# Designing a minibinder against a barstar family protein

Target, a bacterial barstar family protein: MFALRVKIDLDQIKDWEAFHEVFFEVMGFPGFYGRNMNAWIDCMSYIDDPEAKMSKVVVKPGDILELELEGAEKFCEQSSEILKELVLCSGFVNERFISAGSETRISLIPT

Starting binder, 68 residues: QSSSSSSSSRRIKRIYIKLILQIIRKFGLNPNVSEENLKSMSEEELREALREAQREAARKKEERKRRQ

Computed backbone of the complex, before any changes:
């Protein structure tokens, strides 16, 4: 089991539009990305399947994607609802992996 | 003892604790988990506690939708 760490600069995320733009750029979501959390869940659910082409950041099945959340302390105070939704929706993605029998997981690493 | 810096470790643990407590409160998870309990944990234990809180929140949210 290996981990791939991807840095998310939370200081760039001041609202939902910025959230989706940061993830679109960092993960390399496709141009048709719907910029809503259902689209985010769908794209993230395929990080272990490069043939799906839903993300340029990919891991092997069973690997961990570590989202390094830079600036998390300030973000907890200033944008707590976005952070809570990120936690919830990455949980939905992990439940999809579990239901599919996959050991791939998203892990949130606040820094 | 010549540990040069544990301030980063203490700051990181504080962030984990704050996030875990916010998630527990937001989604009505285990009400008996306290900041004192979390403060006794290592960073690795806090990371696992965050993953567990995340899983519980996702499952609870799906369960409530199905019952309504």
């Amino acid at each position: 089991m290996f981990a791939l760490r991807v840095k998310i600069d939370l200081d760039q995320i001041k609202d939902w539009e910025a959230f989706h733009e940061v993830f679109f750029e960092v993960m390399g979501f496709p141009g048709f990305y719907g910029r809503n959390m259902n689209a985010w869940i769908d794209c993230m659910s395929y990080i272990d399947d490069p043939e799906a082409k839903m993300s340029k950041v990919v891991v092997k099945p069973g690997d961990i994607l570590e989202l390094e959340l830079e600036g998390a302390e300030k973000f907890c105070e200033q944008s707590s609802e976005i952070l809570k939704e990120l936690v919830l929706c990455s949980g939905f993605v992990n439940e999809r992996f579990i239901s599919a029998g996959s050991e791939t997981r998203i892990s949130l690493i606040p820094t | 003892q010549s540990s040069s810096s544990s301030s980063s470790s203490r700051r990181i643990k504080r962030i984990y604790i704050k996030l875990i407590l916010q998630i527990i409160r937001k989604f009505g998870l285990n009400p008996n988990v306290s900041e004192e309990n979390l403060k006794s944990m290592s960073e690795e234990e806090l990371r696992e506690a965050l993953r567990e809180a995340q899983r519980e929140a996702a499952r609870k949210k799906e369960e409530r939708k199905r019952r309504q």

The site spans the target's helices from A72 to S99 and a strand from S107 to T111, which the binder meets with its helices 1 and 3. All structures are computed, and each change in binding is a prediction of interface quality, not a measurement. Every step alters the reference, the best design so far.

## Helix 3 near F92 and E95

What happens with A to K at position 58 and R to Y at position 59? Binder A58 rests on target G91 and F92, while R59 forms a salt bridge with target E95.

The pair comes out far behind in the prediction. K58 lies against target F92 and E95, and Y59 finds no steady partner. Losing the bridge or crowding alanine's snug spot could be responsible, but the two cannot be separated.

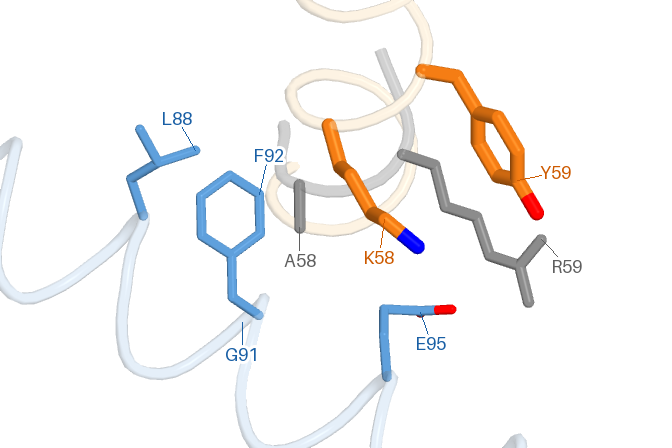
A to K at 58 and R to Y at 59 near target G91, F92 and E95, with old side chains gray, new ones orange and target residues blue. Here and below, any dashes link polar atoms that lie close in one sampled model; the text counts only contacts that most of the models share.

How does E to K at position 62 fare? The binder's glutamate lies against target F92.

Lysine comes out ahead in the prediction and joins the reference. It only grazes target E95, so the benefit may come from putting a positive charge in place of a negative one near that acid.

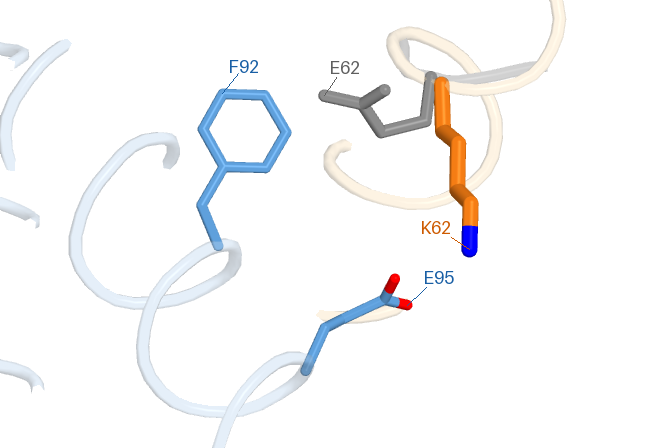
E to K at 62, beside target F92 and E95.

## The E73 edge and the strand

What follows from E in place of the binder's arginine, that is, R to E at position 14? R14 is salt-bridged to target E73.

The prediction puts it far behind. E14 makes no lasting contact, although binder R11 picks up a bridge to E73. Setting one acid beside another probably costs more than that substitute recovers.

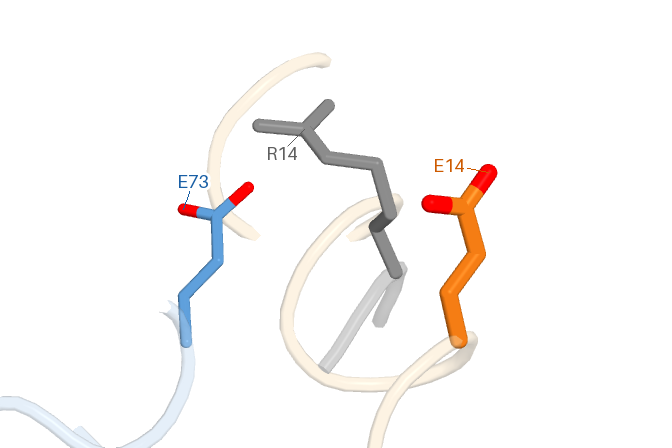
R to E at 14, beside target E73.

What about L to N at position 50? This helix 3 leucine only brushes target L108.

The variant falls far behind in the prediction, and the binder cannot be placed reliably. So light a contact does not explain this. Leucine may support the binder's own fold, and asparagine is less suited to both helices and burial.

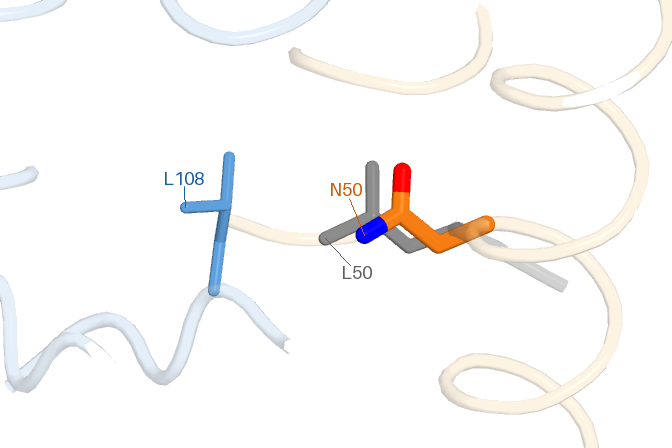
L to N at 50, near target L108.

Where do I to L at position 15 and Y to L at position 16 lead? Binder I15 touches target A72, E73 and P110, and Y16 also leans on P110.

Together they land far behind in the prediction. Both leucines still reach P110, and L15 trades E73 for C76, but binder K18 and K26 lose salt bridges to target E77 and E81. Altered packing may unsettle helix 1, though this step cannot say which replacement matters.

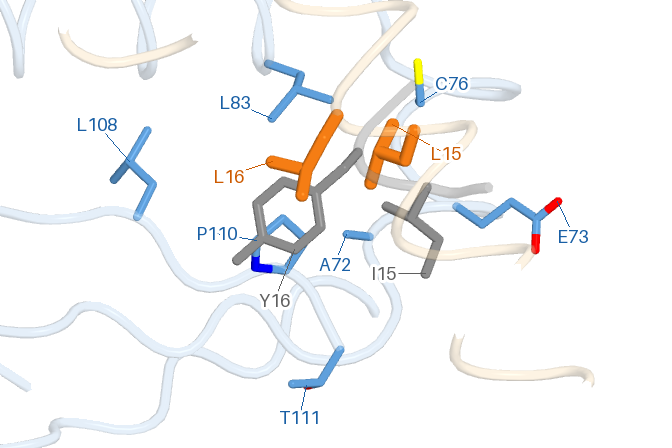
I to L at 15 and Y to L at 16, with target A72, E73, C76 and P110.

## Along helix 3

What does Q to L at position 54 do? Binder Q54 packs against target V87 and G91, and hydrogen-bonds to S90, N94 and the backbone of V87.

Leucine comes out far behind in the prediction. The binder shifts, leaving L54 against target A72, E73 and P110. Leucine's side chain cannot hydrogen-bond, which suggests that the glutamine amide helps fix the binder's placement.

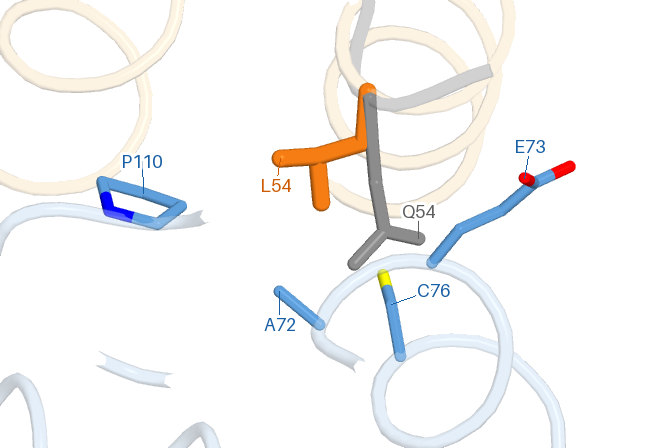
Q to L at 54 near target A72, E73, C76 and P110, with the old binder overlaid on the new pose.

How do R to S at position 47 and Q to R at position 54 compare with the reference? Binder R47 rests on target I109, and Q54 holds the hydrogen bonds just described.

In the prediction, this design trails by a wide margin. It docks differently, with R54 bridging to target E73 and E77 and S47 lacking a stable contact. Arginine may not fit where glutamine does, although serine could share the blame.

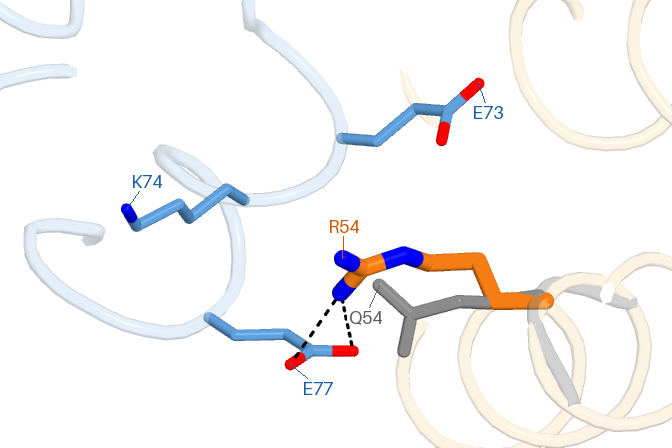
Q to R at 54 near target E73, K74 and E77, with the old binder overlaid on the new pose.

And R to T at position 47 with R to N at position 59? These binder arginines lie against target I109 and E95, respectively.

The result is far behind in the prediction, with no dependable docking arrangement to inspect. Both new side chains are shorter, uncharged and less favorable in a helix, so either could contribute.

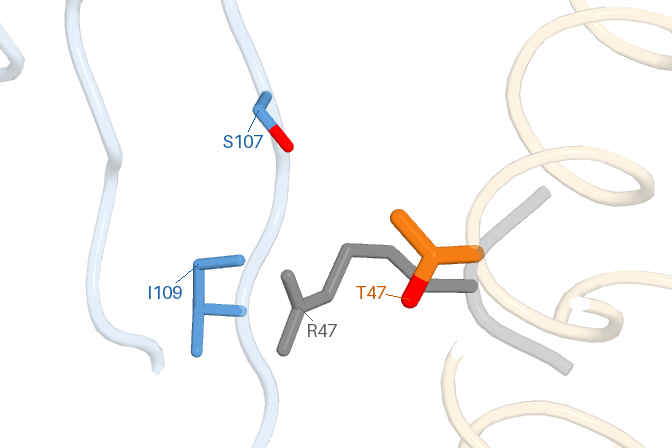
R to T at 47, near target S107 and I109.

## Along helix 1

What comes of L to F at position 19 and K to R at position 26? Binder L19 sits on target L83 and V87, while K26 bridges to target E81 and lies along K84.

The combination comes out behind in the prediction. F19 adds target L69, C76 and P110, and R26 adds a bridge to E85 but approaches the like-charged K84. Meanwhile, helix 3 loses contacts with target G91, N94 and I109. Extra bulk or charge repulsion may offset the new contacts.

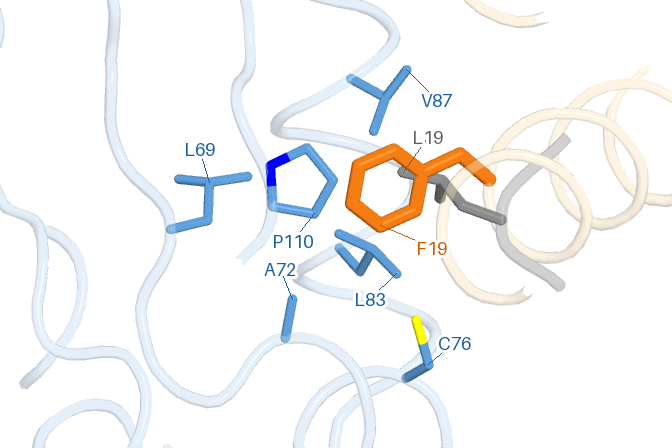
L to F at 19, among target L69, C76, L83, V87 and P110.

How does Q to F at position 22 turn out? The binder's glutamine lies along target K84.

Phenylalanine moves ahead in the prediction and is carried forward. It keeps K84 and reaches target L88, while binder I12 gains contact with target P110. The ring plausibly covers the leucine and the lysine's hydrocarbon stem better than a polar amide can.

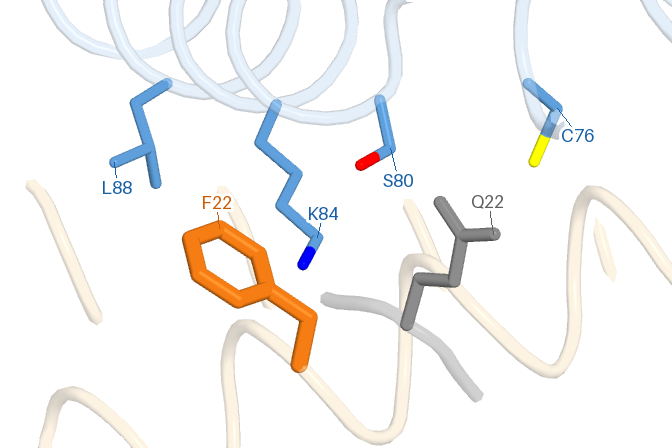
Q to F at 22, beside target K84 and L88.

What about K to F at position 18 with R to Q at position 51, over on helix 3? In the reference, binder K18 hardly touches target C76, and R51 just skims target S107.

This pair comes out ahead in the prediction and becomes the reference. F18 packs on target C76, S80 and K84, and Q51 hydrogen-bonds to S107. Two marginal contacts become definite ones, and either or both may account for the gain.

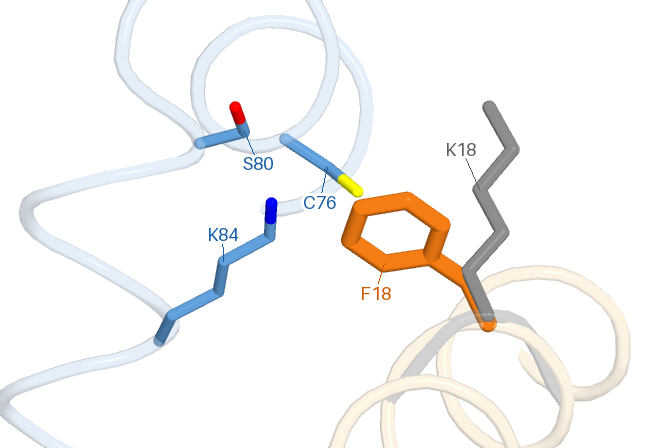
K to F at 18, against target C76, S80 and K84.

What does I to L at position 15 do alone? Binder I15 now touches target A72 and E73.

It finishes about level in the prediction, so isoleucine stays. L15 contacts target A72, C76 and P110, suggesting that either hydrophobic shape fits. This points to the loss of binder Y16 in the earlier double replacement, although the reference has changed since then.

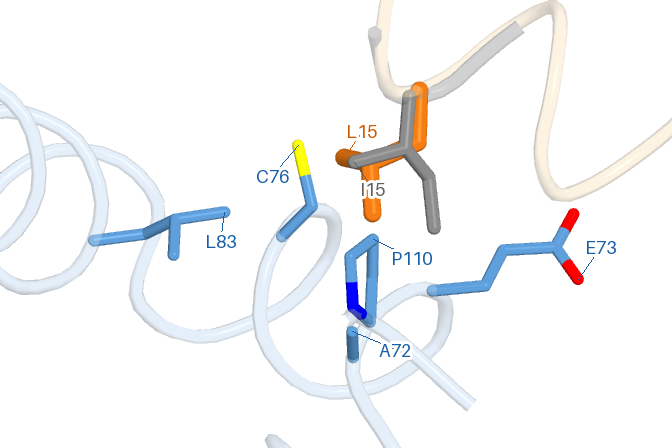
I to L at 15, near target A72, E73, C76 and P110.

Where does F to Y at position 27 leave the design? The binder's ring rests on target L88.

The prediction is essentially unchanged, and phenylalanine remains. Y27 makes the same contact, so the added hydroxyl seems neither to help nor to interfere.

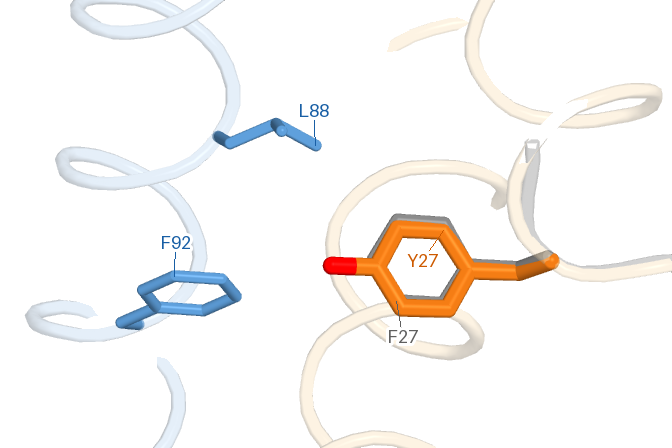
F to Y at 27, near target L88 and F92.

What is the effect of F to M at position 22? Binder F22 spans target K84 and L88.

Methionine drops far behind in the prediction. It touches K84 and V87 but misses L88, and binder I12 loses target P110 and T111. Being hydrophobic is apparently not enough: of the three residues seen here, only the broad ring reaches L88.

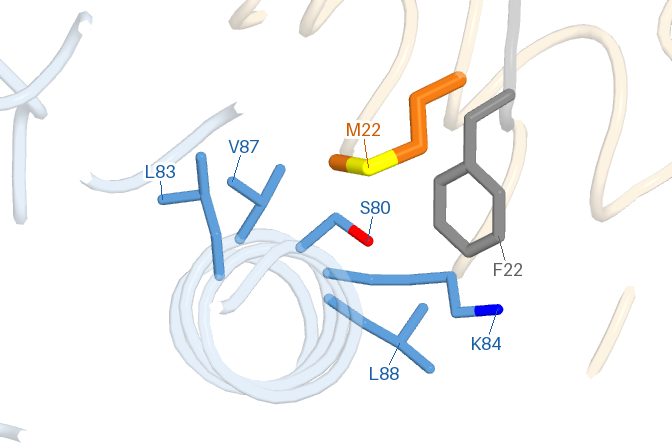
F to M at 22, near target K84, V87 and L88.

## Helix 3 beside I98 and I109

How does R to V at position 55 fare? Binder R55 now packs against target I98.

The two designs come out about even in the prediction, and arginine is retained. V55 also touches I98, while binder R59 regains a bridge to target E95. Nonpolar contact may be enough at this position.

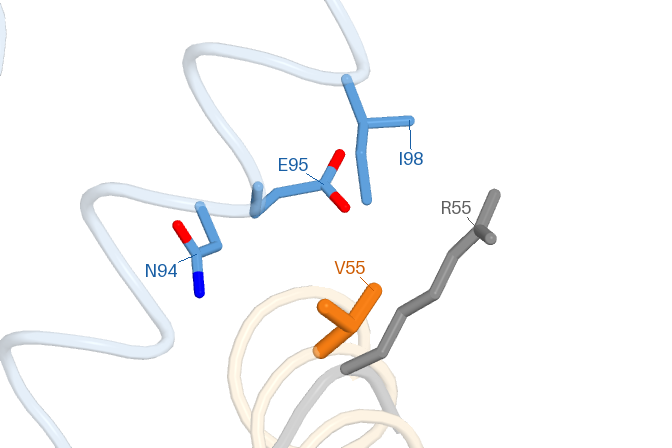
R to V at 55, near target N94, E95 and I98.

What follows from R to K at position 47? The binder's arginine now only grazes target S107 and I109.

Lysine comes out neither clearly ahead nor behind in the prediction, so the reference stands. K47 packs on I109, and its similar length and charge probably let it fill the same role.

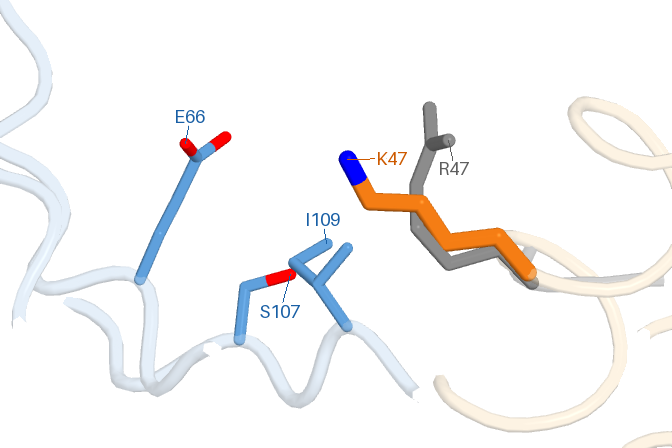
R to K at 47, near target S107 and I109.

## The whole interface

The best design overall carries K to F at position 18, Q to F at 22, R to Q at 51 and E to K at 62. It comes out far ahead of the start in the prediction, with a confidently modelled interface.

Final binder: QSSSSSSSSRRIKRIYIFLILFIIRKFGLNPNVSEENLKSMSEEELREALQEAQREAARKKKERKRRQ

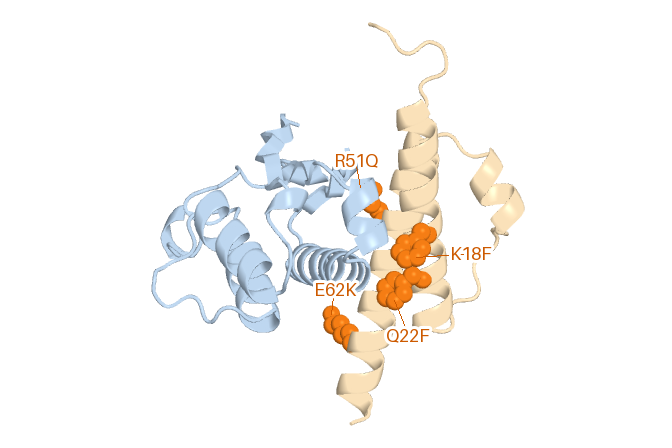
The final complex, with the target pale blue, the binder pale orange and side chains that differ from the start as orange spheres.

The predictions favor a hydrophobic face on binder helix 1 along target C76 to L88. Position 22 prefers phenylalanine to glutamine or methionine, and the best design also has phenylalanine at 18 and leucine at 19. Position 15 accepts isoleucine or leucine, and 27 takes phenylalanine or tyrosine. Y16, against target P110, appears worth keeping.

On helix 3, they favor leucine at 50 and glutamine at 54, where the amide bonds to target V87 and S90. Binder Q51, bonded to target S107, and the small A58 belong to the best design, though neither was tested alone. Position 55 tolerates valine, and 47 tolerates lysine.

At the edges, they favor positive charges facing the target's acids: binder R14 at E73, and binder K62, which in the final model bridges to E95 and hydrogen-bonds to S99. They argue against glutamate at either position, asparagine at 50, and giving up the hydrogen bonds of binder Q54.